Client: Which surface of the target, a PilN family protein from Salmonella, does this nanobody cover?

The target is: MKLLLTAENGRTTALAANIPQLQQRQRQQQARLQRQAQRELTQAWQSILTDLANLLPEQAWLTSLNYQQETLELEGLARTFDALLTLETSLRHYVSFPLNRTGATRQDAQGRWQFHYQLTRSAARERAL

The starting binder is: QVKLEESGGGSVQAGGSLRLSCAASGHTSKYYYVGWFRQVPGKEREGVARILSADGSTWYADSVRDRFTISQDNAKNTVYLQMNSLKLEDTAIYYCTLTVGGRGFRASNALVWGQGTQVTVSS

Computed backbone of the complex, before any changes:
Amino acid sequence: MKLLLTAENGRTTALAANIPQLQQRQRQQQARLQRQAQRELTQAWQSILTDLANLLPEQAWLTSLNYQQETLELEGLARTFDALLTLETSLRHYVSFPLNRTGATRQDAQGRWQFHYQLTRSAARERAL
Amino acid sequence: QVKLEESGGGSVQAGGSLRLSCAASGHTSKYYYVGWFRQVPGKEREGVARILSADGSTWYADSVRDRFTISQDNAKNTVYLQMNSLKLEDTAIYYCTLTVGGRGFRASNALVWGQGTQVTVSS
């Protein structure tokens, strides 16, 4: 009885002593995964902003850009309707995030065209099963 | 998300000071110029100052050099424009902008624009 209780308590003590080490390893792994996710998000933003800077015609610009859940939402203004049409055409050919949906378009008091576009990460890499 | 919101505009007498703020939400601050343009009605937009978030390097238009200071608080994702010794010719709408790094600081290269804040300097 005494020896069995001592052995059982010894195993319980050893398990208790290892819980902080296991928790430390879990925290370290979680921190590593979080740093990796942050680097990937930063790279995605850098790529998206660079692509959009190359795609926008001279007479169009953004006022808001949101990226969430594989969806990119753009809001902005175009000085001319031709610039708006050029932008829409360019976004339909944006391989990484093709244009998925267009919002309402209207002119403001200065004659500029307000736009709202939703782009969704391309399904073009989807393969046949 | 990337969105720019200006604040701090208003009216001030010549010789006075104002501080403009540009809050940039999201993950934008490390690889971009954040800067200020101004526009007097009927004239072209003019670059005022910009800061590169990655290394803090700055540029100022000659008309504001030594009077304006651009700075950043990366913890708050905010860029400030301290405007001292204000003159009548500083009256304009001031716009915060974001330009992708490696591009020149020109209005045609600015990707994202804020709504603008009015600064009025009176004698």

Consultant: It covers a largely hydrophobic helix face, including target Trp45, Leu49 and Ala53, and the neighboring strand from Trp61 to Asn66. Binder Val2, Leu111 and Trp113 form backbone hydrogen bonds with that strand. Numbering is sequential along each chain, with no antibody scheme. All structures and outcomes here are computed, not measured.

Client: How should Y32I with V100T rank against the start, our first reference?

Consultant: Far below it in predicted binding. Binder Val100 in CDR3 rests on target Leu49 and Ala53, while Tyr32 in CDR1 has no stable contact. The variant cannot be placed reliably. A hydroxyl may suit that nonpolar patch poorly, but this step doesn't separate the mutations.

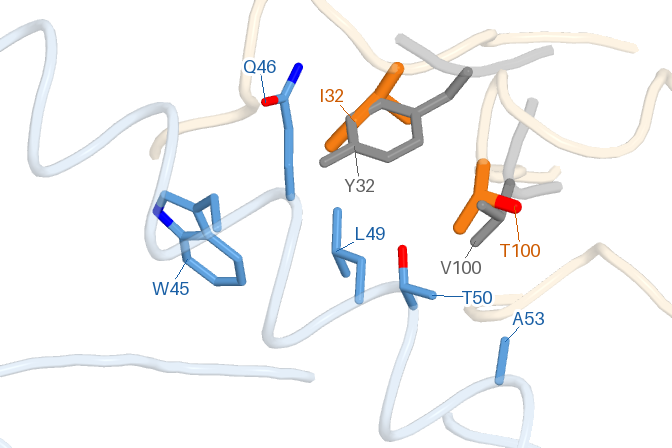
V100T and Y32I are shown near target Leu49 and Ala53, with old side chains gray, new ones orange and target residues blue. Throughout, dashed lines are the polar contacts of just the one model drawn; a bond that most other predictions lack is treated as absent in the text.

Client: Can L111F be regarded as beneficial for engaging the target?

Consultant: No, it is predicted to be very detrimental. Binder Leu111 in CDR3 nestles among target Leu49, Leu52 and Leu62. With phenylalanine no convincing binding mode emerges, perhaps because the rigid ring is too bulky.

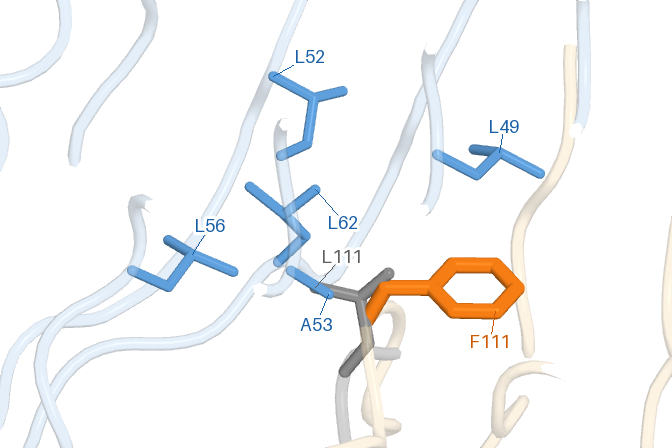
L111F is shown with target Leu49, Leu52 and Leu62.

Client: Rate L52S as a modification to the binder.

Consultant: Beneficial, most likely, so the predictions make it the new reference. Neither residue at this CDR2 position holds a target contact, although binder Ser108 now meets target Glu58. Any effect is presumably indirect.

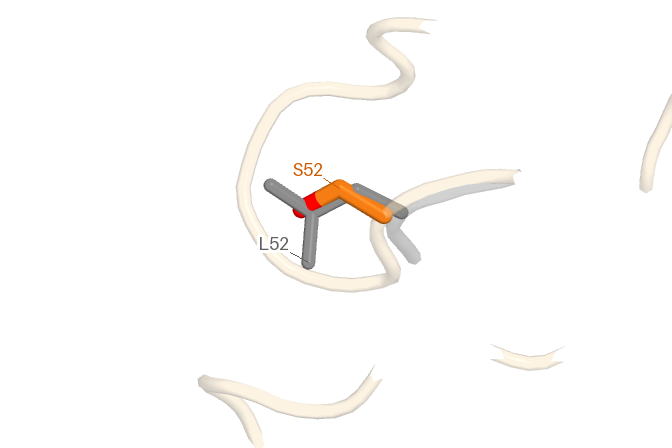
L52S is shown with no target residue close enough to draw.

Client: Where does S29L rank against that reference?

Consultant: Far below, as modelled. Binder Ser29 in CDR1 grazes target Gln46, and leucine keeps no lasting contact. So small a loss hardly explains the drop; the loop may need a compact or polar residue here.

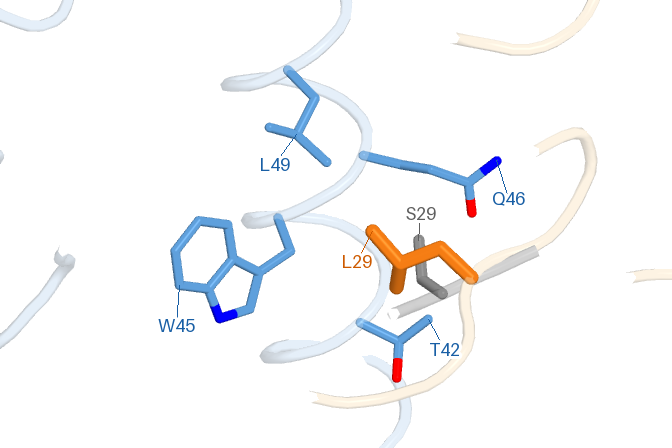
S29L is shown with target Thr42, Trp45, Gln46 and Leu49.

Client: Is Y31H with G104E beneficial?

Consultant: Yes, the pair is predicted to help, and joins L52S in the reference. Binder His31 brushes target Gln46 just as the tyrosine does, and CDR3 position 104 has no stable contact before or after. The contacts don't explain the gain, and neither mutation can be credited alone.

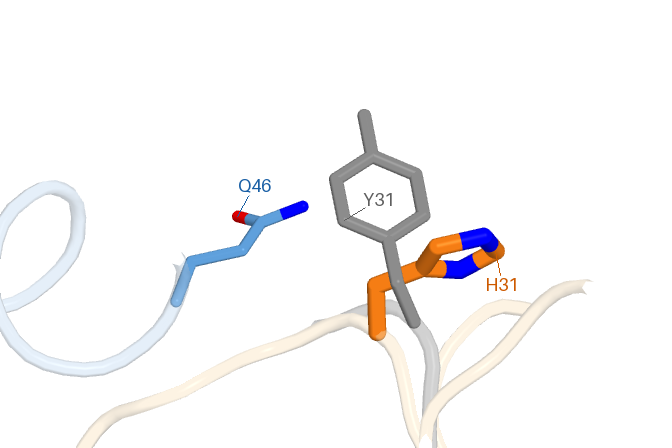
Y31H is shown beside target Gln46.

Client: How would you rate T28W with R103L?

Consultant: Very harmful, by prediction. In CDR1, binder Thr28 lightly touches target Gln38, Leu41, Thr42 and Trp45, whereas tryptophan leans on Trp45. In CDR3, Arg103 lies against target Ala53 and hydrogen-bonds to Asn54, whereas leucine only skims Ala53. That alanine also loses binder Val100 and gains Leu111. The new packing apparently fails to compensate.

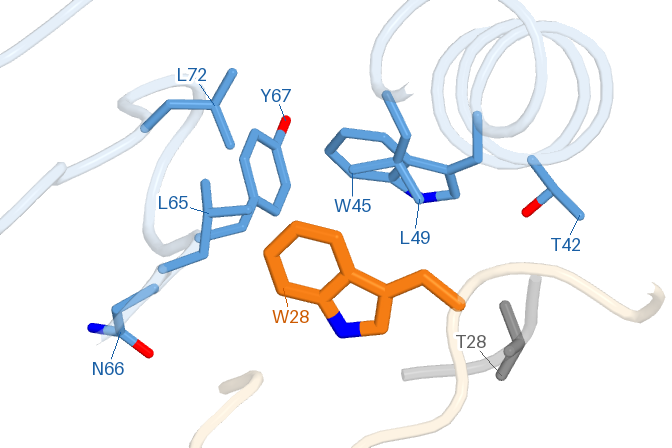
T28W is shown with target residues including Trp45, Leu49 and Leu65.

Client: How should T28S with L111A be ranked?

Consultant: Far below the reference, with no dependable computed placement. Binder Thr28 makes only glancing contacts, but Leu111 now sits against target Leu49, Leu52, Leu56 and Leu62. Alanine probably leaves that cluster unfilled, though T28S may contribute.

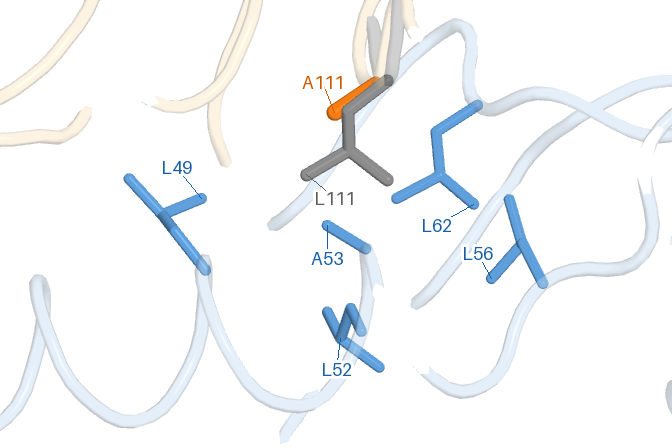
L111A is laid onto the earlier design's pose, beside target Leu49, Leu52, Leu56 and Leu62.

Client: Does R103L alone benefit engagement?

Consultant: No, it is expected to be detrimental. Leucine cannot replace the arginine's hydrogen bond to target Asn54, and scarcely reaches Ala53. The drop is smaller than with T28W included, suggesting that the tryptophan adds harm of its own.

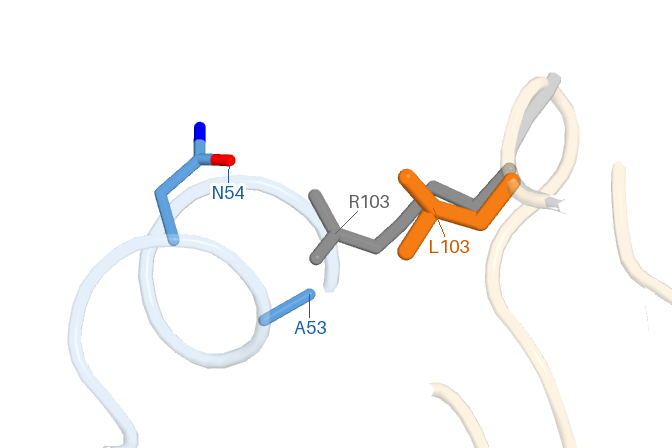
R103L is shown with target Ala53 and Asn54.

Client: Rate R103G.

Consultant: Harmful, most likely, on these predictions. Glycine gives up both target Ala53 and Asn54, and binder Val100 loses Ala53 too. Both replacements suggest that arginine's reach and polar tip matter.

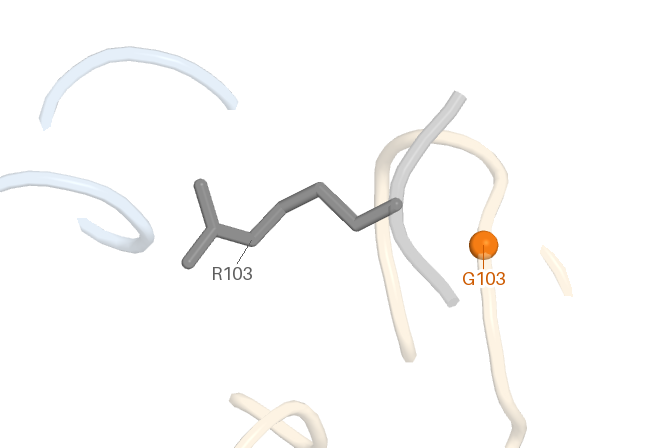
R103G is shown with the old binder laid onto the new pose and no target residue close enough to draw.

Client: Where does T28F with V100T rank?

Consultant: Far below the reference in the modelling. Binder Thr28's light helix contacts and Val100's packing on target Leu49 and Ala53 give way to an uncertain placement. Both steps containing V100T end this way, which casts suspicion on a polar group there without isolating it.

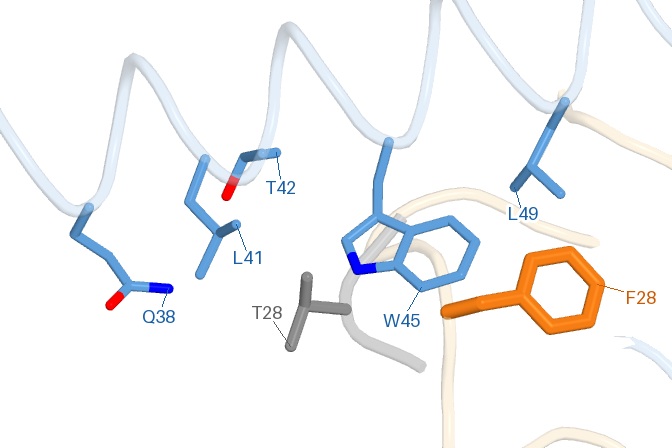
T28F is shown with target Gln38, Leu41, Thr42, Trp45 and Leu49.

Client: Can V112I be considered beneficial?

Consultant: No, it is predicted to be inconsequential, and valine stays. Binder Val112 in CDR3 lies on target Leu62 and Thr63. Isoleucine, similarly branched and nonpolar, keeps both and reaches Leu65 without evident reward.

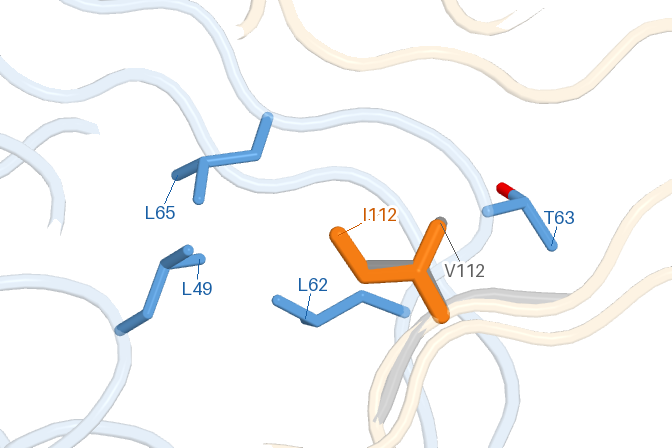
V112I is shown with target Leu62, Thr63 and Leu65.

Client: And how do you rate S108N together with V112I?

Consultant: Most likely neutral for computed binding, so neither is kept. Binder Asn108 in CDR3 meets target Glu58 as serine does, while Ile112 here retains only Leu62. Both positions seem to tolerate conservative swaps.

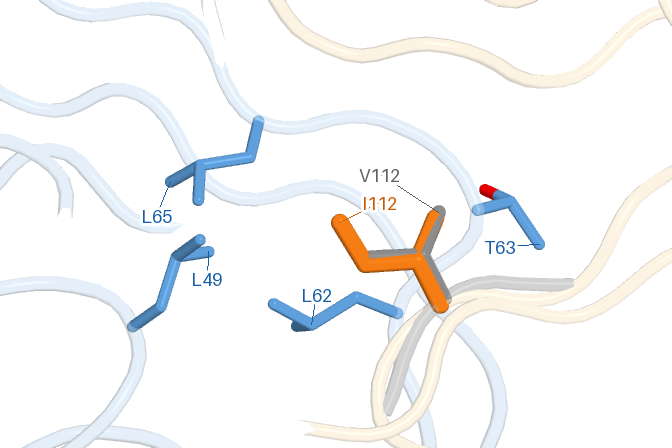
V112I is shown near target Leu49, Leu62, Thr63 and Leu65.

Client: How does T28L compare with the reference?

Consultant: It is predicted to fall below. Binder Thr28's faint contacts with target Gln38, Leu41, Thr42 and Trp45 vanish, and leucine establishes none. A larger, greasier side chain apparently fits this spot less well.

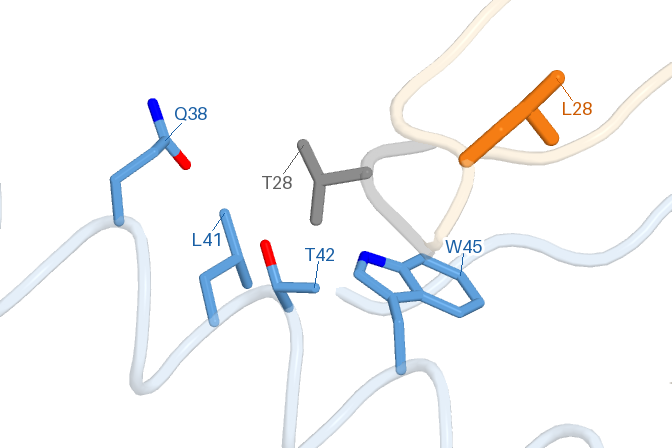
T28L is shown with target Gln38, Leu41, Thr42 and Trp45.

Client: Is L111Q beneficial?

Consultant: No, it is computed to be strongly detrimental. Binder Leu111 fills the target's leucine cluster and pairs its backbone with Leu62, while the glutamine variant has no trustworthy pose. Alongside phenylalanine and alanine, this suggests that both shape and hydrophobicity count.

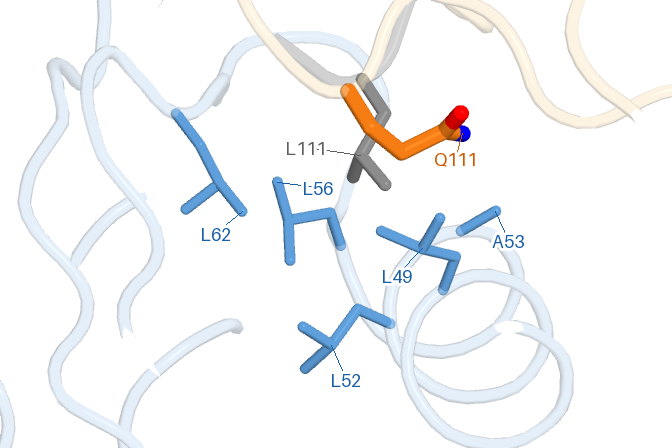
L111Q is laid onto the earlier design's pose, beside target Leu49, Leu52, Leu56 and Leu62.

Client: Rate A54S with E104R.

Consultant: Probably neutral, the predictions say, and the reference stands. Binder positions 54 in CDR2 and 104 in CDR3 lack persistent target contacts either way. Tolerance of the charge reversal suggests that a negative charge at 104 is not essential.

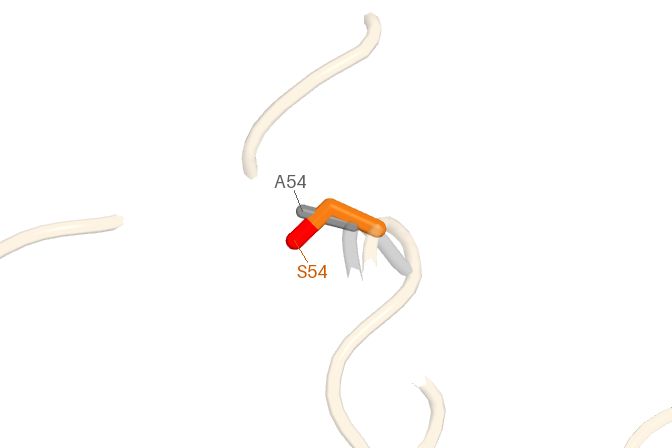
A54S is shown with no target residue near enough to draw.

Client: How should T28S with S29Q be ranked?

Consultant: Below the reference in expected binding. Binder Thr28 and Ser29 together skim the target helix from Gln38 to Leu49; afterwards Ser28 only grazes Thr42, and Gln29 presses on it. Binder Tyr32 gains target Leu49, and Arg103 hydrogen-bonds to Ala53's backbone, but binder Val100 loses Leu49 and Val112 loses Thr63. The lost packing may outweigh the gains.

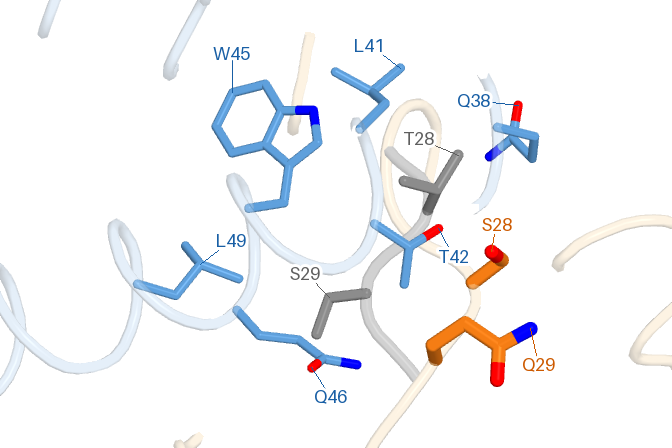
S29Q and T28S are shown with target residues including Thr42, Trp45 and Leu49.

Client: Which design is best overall?

Consultant: The one carrying Y31H, L52S and G104E, predicted to bind far better than the start, with a confidently modelled interface.

Its sequence is: QVKLEESGGGSVQAGGSLRLSCAASGHTSKHYYVGWFRQVPGKEREGVARISSADGSTWYADSVRDRFTISQDNAKNTVYLQMNSLKLEDTAIYYCTLTVGGREFRASNALVWGQGTQVTVSS

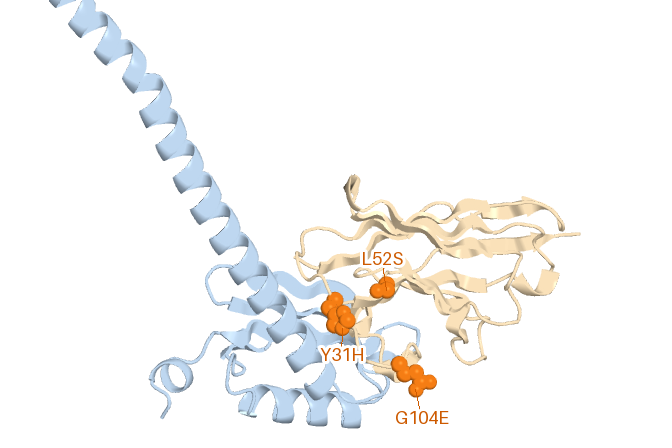
The whole final complex is shown with the target pale blue, the binder pale orange and side chains differing from the start as orange spheres.

Client: What does this target want from a binder?

Consultant: The predictions favor well-fitted aliphatic side chains on the helix face: binder Leu111 in the leucine cluster, and probably Val100 on target Leu49 and Ala53. They favor Arg103 reaching target Asn54, and keep the backbone bonds from binder Val2 to target Leu65 and from Leu111 and Trp113 to target Leu62. Binder position 112 accepts valine or isoleucine.

They disfavor resizing Leu111 or making it polar, stripping Arg103 of its polar tip, and adding bulk at Thr28 or Ser29. The predicted gains come from positions with little or no target contact, with the central contacts left intact.